Antibody variants against a carboxymuconolactone decarboxylase family protein

The target is a carboxymuconolactone decarboxylase family protein: MAPNEQAQKNHDELFPNHVSTVAVTDPELIEIFDNFAFDELLRTTKLDIRTRLMVQLAAIIACQAVREYRAMLGAALNVGVTPIEAKEILYHAVPYVGIARAYDFIQATNEVMMERGIEIPLPA

The starting antibody Fv, with heavy (HC) and light (LC) chains each numbered sequentially: VH: QVQLVQSGAEVKKPGASVKVSCKASGYTSTFRSIHWVRQAPGQGLEWMGYIYIGFGITKYNEKFKGKATMTSDTSASTAYMELSSLRSDDTAVYYCARNAPDGQAFAYWGQGTTVTVSS VL: DIVMTQSPSTLSASVGDRVTITCKASQSVVRLLAWYQQKPGKAPKLLISDATTLQSGVPSRFSGSGSGTEFTLTISSLQPDDFATYFCQQYFNLPTTFGQGTKLEIK

In silico complex, binder last:
Amino acid sequence: MAPNEQAQKNHDELFPNHVSTVAVTDPELIEIFDNFAFDELLRTTKLDIRTRLMVQLAAIIACQAVREYRAMLGAALNVGVTPIEAKEILYHAVPYVGIARAYDFIQATNEVMMERGIEIPLPA
Amino acid sequence: QVQLVQSGAEVKKPGASVKVSCKASGYTSTFRSIHWVRQAPGQGLEWMGYIYIGFGITKYNEKFKGKATMTSDTSASTAYMELSSLRSDDTAVYYCARNAPDGQAFAYWGQGTTVTVSS
Amino acid sequence: DIVMTQSPSTLSASVGDRVTITCKASQSVVRLLAWYQQKPGKAPKLLISDATTLQSGVPSRFSGSGSGTEFTLTISSLQPDDFATYFCQQYFNLPTTFGQGTKLEIK
Repeated sequence: MAPNEQAQKNHDELFPNHVSTVAVTDPELIEIFDNFAFDELLRTTKLDIRTRLMVQLAAIIACQAVREYRAMLGAALNVGVTPIEAKEILYHAVPYVGIARAYDFIQATNEVMMERGIEIPLPA
Repeated sequence: QVQLVQSGAEVKKPGASVKVSCKASGYTSTFRSIHWVRQAPGQGLEWMGYIYIGFGITKYNEKFKGKATMTSDTSASTAYMELSSLRSDDTAVYYCARNAPDGQAFAYWGQGTTVTVSS
Repeated sequence: DIVMTQSPSTLSASVGDRVTITCKASQSVVRLLAWYQQKPGKAPKLLISDATTLQSGVPSRFSGSGSGTEFTLTISSLQPDDFATYFCQQYFNLPTTFGQGTKLEIK
């Protein structure tokens, strides 16, 4: 029914104070995914949380999942990925996804940062 | 080298308006988010909202909607905050502030503008 | 709105003392918390960002710790220049909010 305690702890570190609709409507899928993503994969990881989120942001851009990107960018900022680092992850994805596919992510990045009052454009 | 220079102190009667300015200098970027923070006597710091000078986009703390109006002049790198229908409890020091470079905390503060509302 | 509660409200200490100031958030702010120092008639000065990151030019006797809902500012050996009021600030959610302050006074 619910993810294990370690998976819940690790998930809540990234997404504190979130109420998940999908956990209610699709509890079996969420239990399986969260136990894998937020426990089993993390047990022997050598990547610190910052580096892991930076890698995951690039993967999400490549998958073109802009809704998930907004959530993960918020989590990255919460754990110390800087605004410049976040923008550079997107910029370095552009050669591989193309500028046309990056536009929605440029917009999403600026919107997430503006909701936090982060200065835009970032220092050169 | 980054500086925020605010307009001088103001004394106003109840019912009047005041417009405080904040000029940002000493930087190379053309677009800045300027936050406004007030400090009333006997109270702590309260965030009022922000404006992006280059975009004119604003976000207000709901507490100050209708009281504060934020505007900007991009060519002058200046943000403005107008307080309307002043009351004695609007007496405070009003600061403008900017985020740290590559950060979210406020590293740069104006010197503050004291607004006194008295009969 | 996230409420930030500081303790103590006033702290008396002597030069050389180790001082701690606590800030509690009404909900998790992860580590998006700053500490400021303010002297009378002056704007706040940023000391610590992201709970633990010491700002350039701030003496190493200042340190921050904590995450989630509870945070601590520590001054390891109090100096005369450190007598001031200290504020915490969360910037996890808008409106960004500040603690009510801790006045650090000379004993």

All structures and binding outcomes described here are computed predictions, not measurements.

The first variant carries HC N99Y in CDR-H3, where Asn99 only grazes target Gly117, Ile118 and Glu119. It is predicted to bind more strongly than the starting design and becomes the parent sequence. Tyr99 lies against target Gly117 and Ile118 and hydrogen bonds to the backbone of Arg116. Its longer reach probably outweighs the contacts lost between HC His35 and target Gly117 and between LC Gln27 and target Asn17.

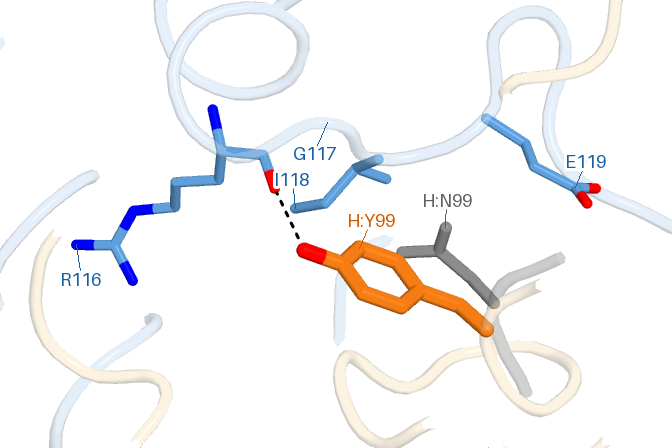
HC N99Y, with the old side chain in gray, the new one in orange, and target Arg116, Gly117, Ile118 and Glu119 in blue. In every panel, a dashed line is a polar contact in that particular model; the description keeps to bonds found in a majority of the models.

HC S33F replaces a CDR-H1 serine that touches target Gly117 and hydrogen bonds to its backbone. For predicted binding, the change is very harmful, and Ser33 stays. The variant cannot be placed reliably on the target, so its contacts are unknown. Phenylalanine gives up the hydroxyl, and its rigid ring may not fit so close to the target backbone.

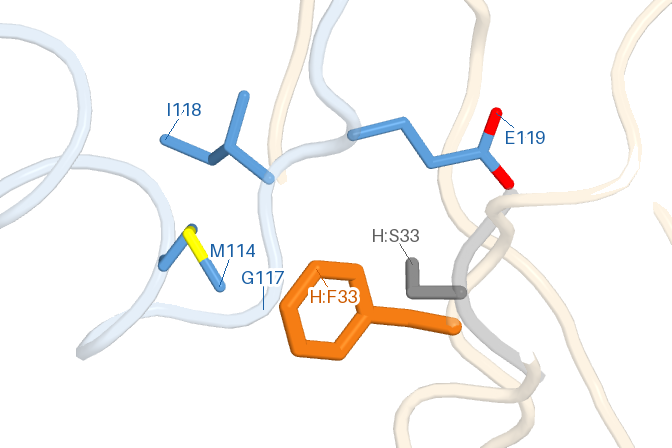
HC S33F beside target Met114, Gly117, Ile118 and Glu119.

Next door, HC R32Y replaces an arginine that rests against target Glu119 and forms a salt bridge with it. The modelled complex is about as tight as with the parent sequence, which is retained. Tyr32 keeps the contact with Glu119 without the charge pairing, suggesting that the salt bridge adds little or that the ring makes up for it.

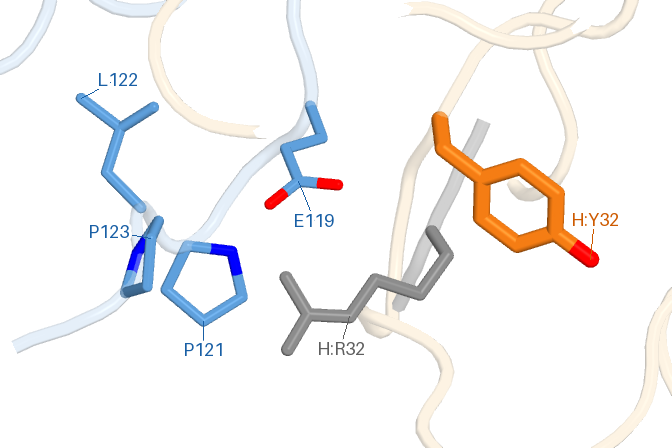
HC R32Y with target Glu119, Pro121, Leu122 and Pro123.

HC Q104I alters a CDR-H3 glutamine that sits against target Ile118. This variant is expected to bind less strongly than the parent sequence and is set aside. Ile104 still meets Ile118, but LC Arg31 loses its hydrogen bond to the backbone of target Val79. The branched side chain may shift the fit enough to disturb the light chain's hold.

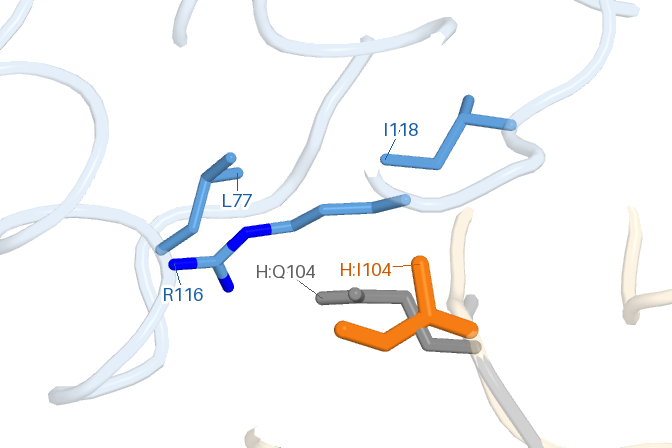
HC Q104I near target Leu77, Arg116 and Ile118.

Also in CDR-H3, HC D102S shortens an aspartate that nestles against target Thr82 and Ile84, hydrogen bonding to the threonine and to the isoleucine's backbone. The computed effect on binding is severely harmful, and Asp102 is kept. No dependable model of the complex emerges. Serine can form hydrogen bonds, but probably lacks the reach and paired oxygens that let a carboxylate hold both partners.

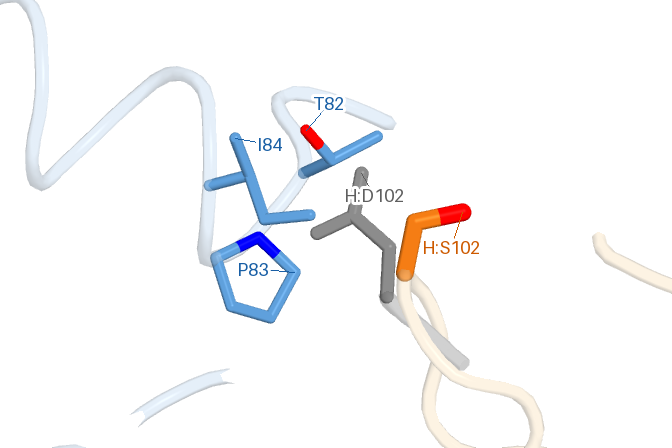
HC D102S beside target Thr82, Pro83 and Ile84.

HC Y50S removes a CDR-H2 ring that lies along target Arg116 and Gly117 and hydrogen bonds to the backbone of Met114. The complex is predicted to be far looser than with the parent sequence, so Tyr50 stays. The binding geometry is too uncertain to assign contacts. Serine is presumably too short to reach that backbone and leaves a gap where the ring was.

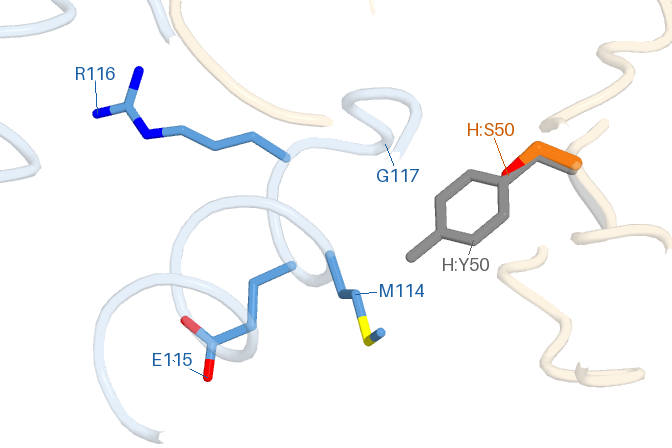
HC Y50S with target Met114, Glu115, Arg116 and Gly117.

HC D102L returns to the aspartate bonded to target Thr82 and Ile84, substituting a nonpolar side chain of similar shape. The variant is expected to bind far less strongly than the parent sequence and is dropped. It too yields no trustworthy placement. Shape alone seems insufficient, since leucine would cover the target's polar groups without offering them hydrogen bonds.

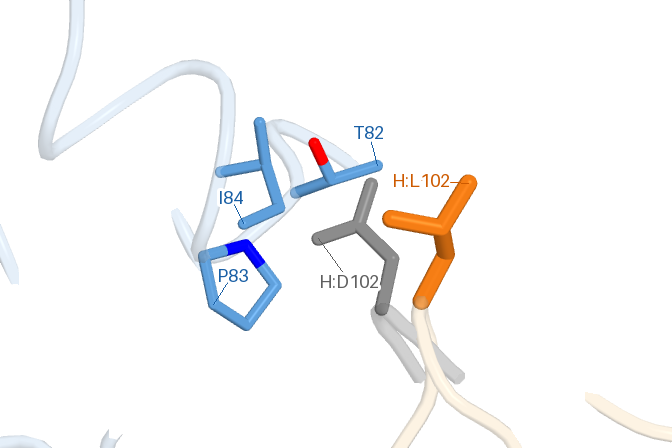
HC D102L beside target Thr82, Pro83 and Ile84.

HC S33Q puts a longer polar side chain in place of the serine bonded to the backbone of target Gly117. For modelled binding, this is very harmful, and the parent sequence stands. With no reliable structure, the cause is uncertain. The amide may overshoot serine's partner and end up buried without a replacement.

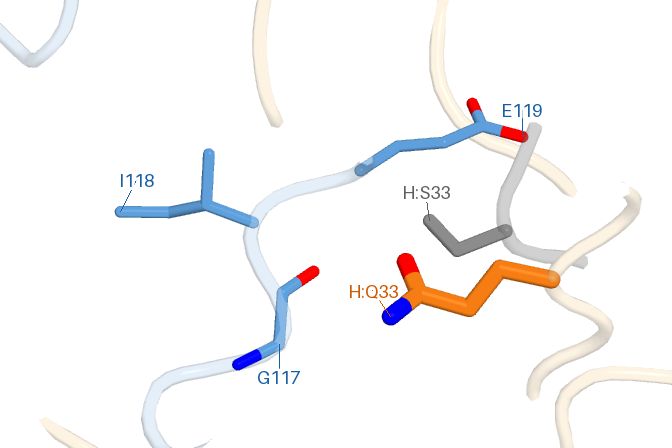
HC S33Q near target Gly117, Ile118 and Glu119.

HC S33M exchanges the same serine, with its contact and hydrogen bond to target Gly117, for methionine. The predicted complex is tighter, and this variant becomes the parent sequence. Met33 runs along target Gly117, Ile118 and Glu119, and its own backbone hydrogen bonds to Glu119. HC Tyr52 leaves target Gly117 and Ile118, moving its hydrogen bond from the backbone of Ile118 to that of Ile120. LC Gln27 and Ser28 pick up contacts with target Asn17 and Pro16, respectively. Being flexible and nonpolar, methionine may settle where a rigid ring or a polar amide cannot.

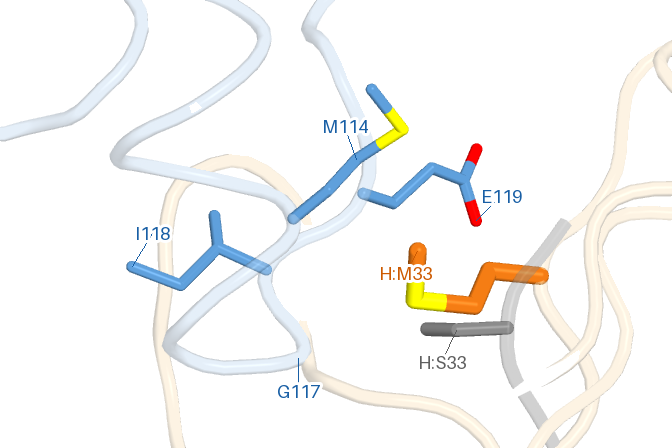
HC S33M beside target Met114, Gly117, Ile118 and Glu119.

HC F31N replaces a CDR-H1 phenylalanine that only brushes target Glu119 in the parent sequence. The variant is predicted to bind much less strongly and is not kept. Asn31 makes the same marginal contact, so the contacts do not explain the loss. The ring might help shape its own loop.

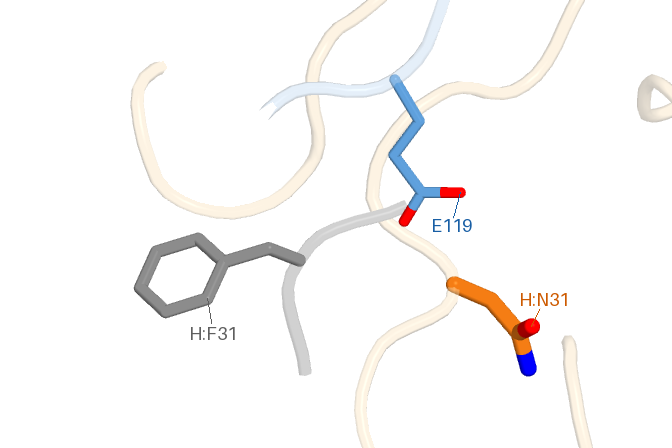
HC F31N near target Glu119, with the old binder laid onto the new pose.

LC T96R changes a CDR-L3 threonine that has no consistent contact with the target. For computed binding, the change is beneficial, and it joins the parent sequence. Arg96 hydrogen bonds to the backbone of target Arg116 and Gly117. The likely advantage is length combined with a guanidinium group, which can donate hydrogen bonds to carbonyls beyond threonine's reach.

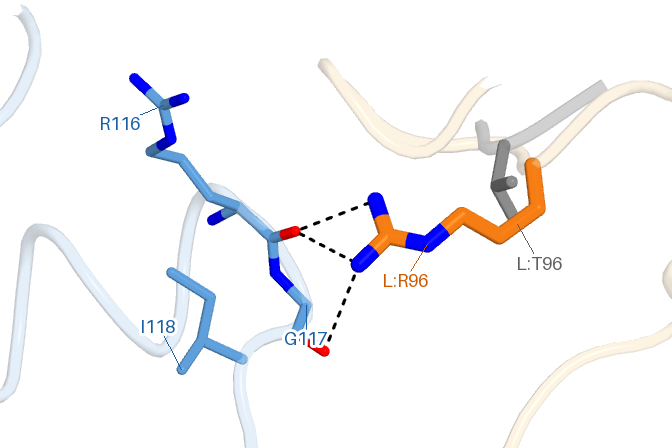
LC T96R with target Arg116, Gly117 and Ile118.

In CDR-L1, LC R31K replaces an arginine that touches target Val79 and hydrogen bonds to its backbone. The complex is expected to be looser than with the parent sequence, so Arg31 stays. Lys31 loses both interactions and merely skims target Asn78, while HC Tyr52 parts from target Met114. Because the charge is preserved, arginine's reach and bonding geometry are probably what count.

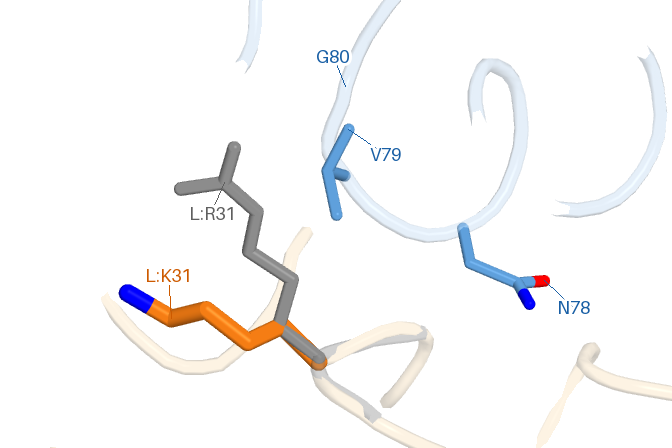
LC R31K beside target Asn78, Val79 and Gly80.

LC L94F enlarges a CDR-L3 leucine resting on target Arg116 and Gly117. As modelled, the variant binds less strongly than the parent sequence, and it is set aside. Phe94 touches the same residues, but HC Tyr99 loses contact with target Ile118 and Glu119, and LC Arg96 loses its hydrogen bond to target Gly117. The ring seems to crowd a stretch that several antibody side chains share.

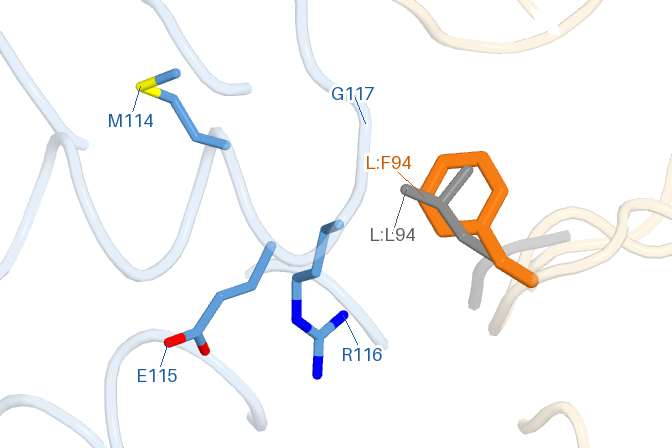
LC L94F with target Met114, Glu115, Arg116 and Gly117.

LC S28W places tryptophan where a CDR-L1 serine touches target Pro16. The change is predicted to harm binding, and Ser28 remains. Trp28 still contacts only Pro16, while HC Ile57 gains a contact with target Met114. These contacts do not account for the decline, though the large ring finds no additional partner.

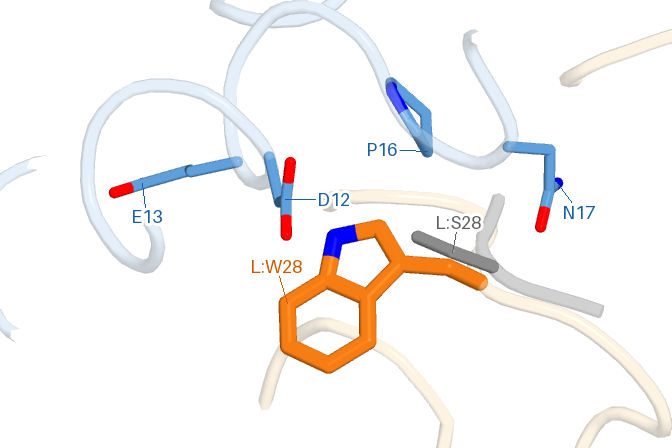
LC S28W near target Asp12, Glu13, Pro16 and Asn17.

HC D102Y substitutes tyrosine for the aspartate that hydrogen bonds to target Thr82 and the backbone of Ile84. The computed complex is far looser than with the parent sequence, and the change is dropped. Tyr102 lies against target Ile84 and Pro123 and bonds to the backbone of Ala124, but the original hydrogen bonds are gone. HC Tyr99 also loses target Ile118, and LC Val30 loses target Pro16. As with serine and leucine, the missing carboxylate is the likeliest cause.

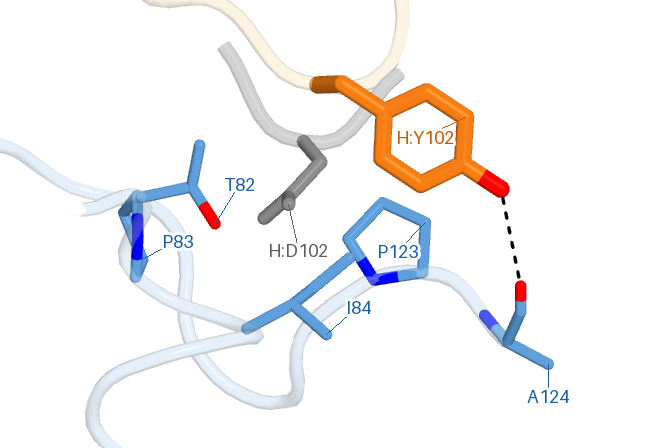
HC D102Y with target Thr82, Pro83, Ile84, Pro123 and Ala124.

The best design combines HC N99Y, HC S33M and LC T96R. It is predicted to bind far more strongly than the starting design, with moderate confidence in the modelled interface.

Its sequence is: VH: QVQLVQSGAEVKKPGASVKVSCKASGYTSTFRMIHWVRQAPGQGLEWMGYIYIGFGITKYNEKFKGKATMTSDTSASTAYMELSSLRSDDTAVYYCARYAPDGQAFAYWGQGTTVTVSS VL: DIVMTQSPSTLSASVGDRVTITCKASQSVVRLLAWYQQKPGKAPKLLISDATTLQSGVPSRFSGSGSGTEFTLTISSLQPDDFATYFCQQYFNLPRTFGQGTKLEIK

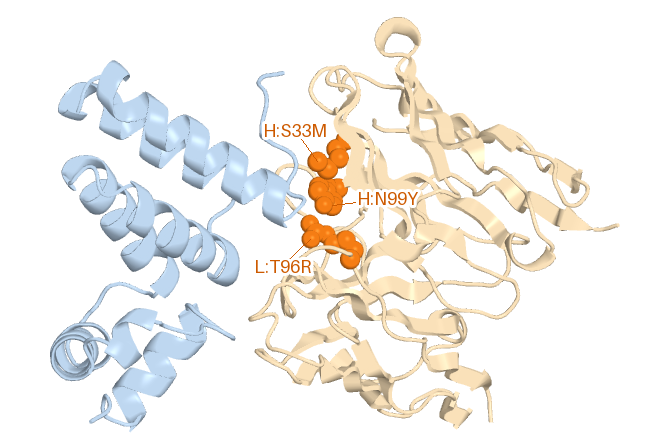
The final complex, with the target in pale blue, the antibody in pale orange, and side chains that differ from the start as orange spheres.

The predictions favor a binder that follows the target from Met114 to Ile120, with side chains long enough to cover that stretch and hydrogen bond to its backbone. HC Tyr99 supplies a ring and a hydroxyl, LC Arg96 a long hydrogen bond donor, and HC Met33 flexible nonpolar packing, with HC Tyr52 alongside. Tyrosine is strongly preferred to serine at HC 50, although it shows no steady contact in the final model.

On the target's Val79 to Ile84 segment, the predictions favor specific polar groups: the carboxylate of HC Asp102 for Thr82 and Ile84, and the guanidinium of LC Arg31 for the Val79 backbone. Both resist the substitutes tried, whereas HC 32 accepts arginine or tyrosine.

The changes to avoid include phenylalanine or glutamine at HC 33, isoleucine for HC Gln104, and bulky rings in place of LC Leu94 or Ser28. HC Phe31 is also worth keeping despite its faint contact with the target, since asparagine there sharply weakens predicted binding.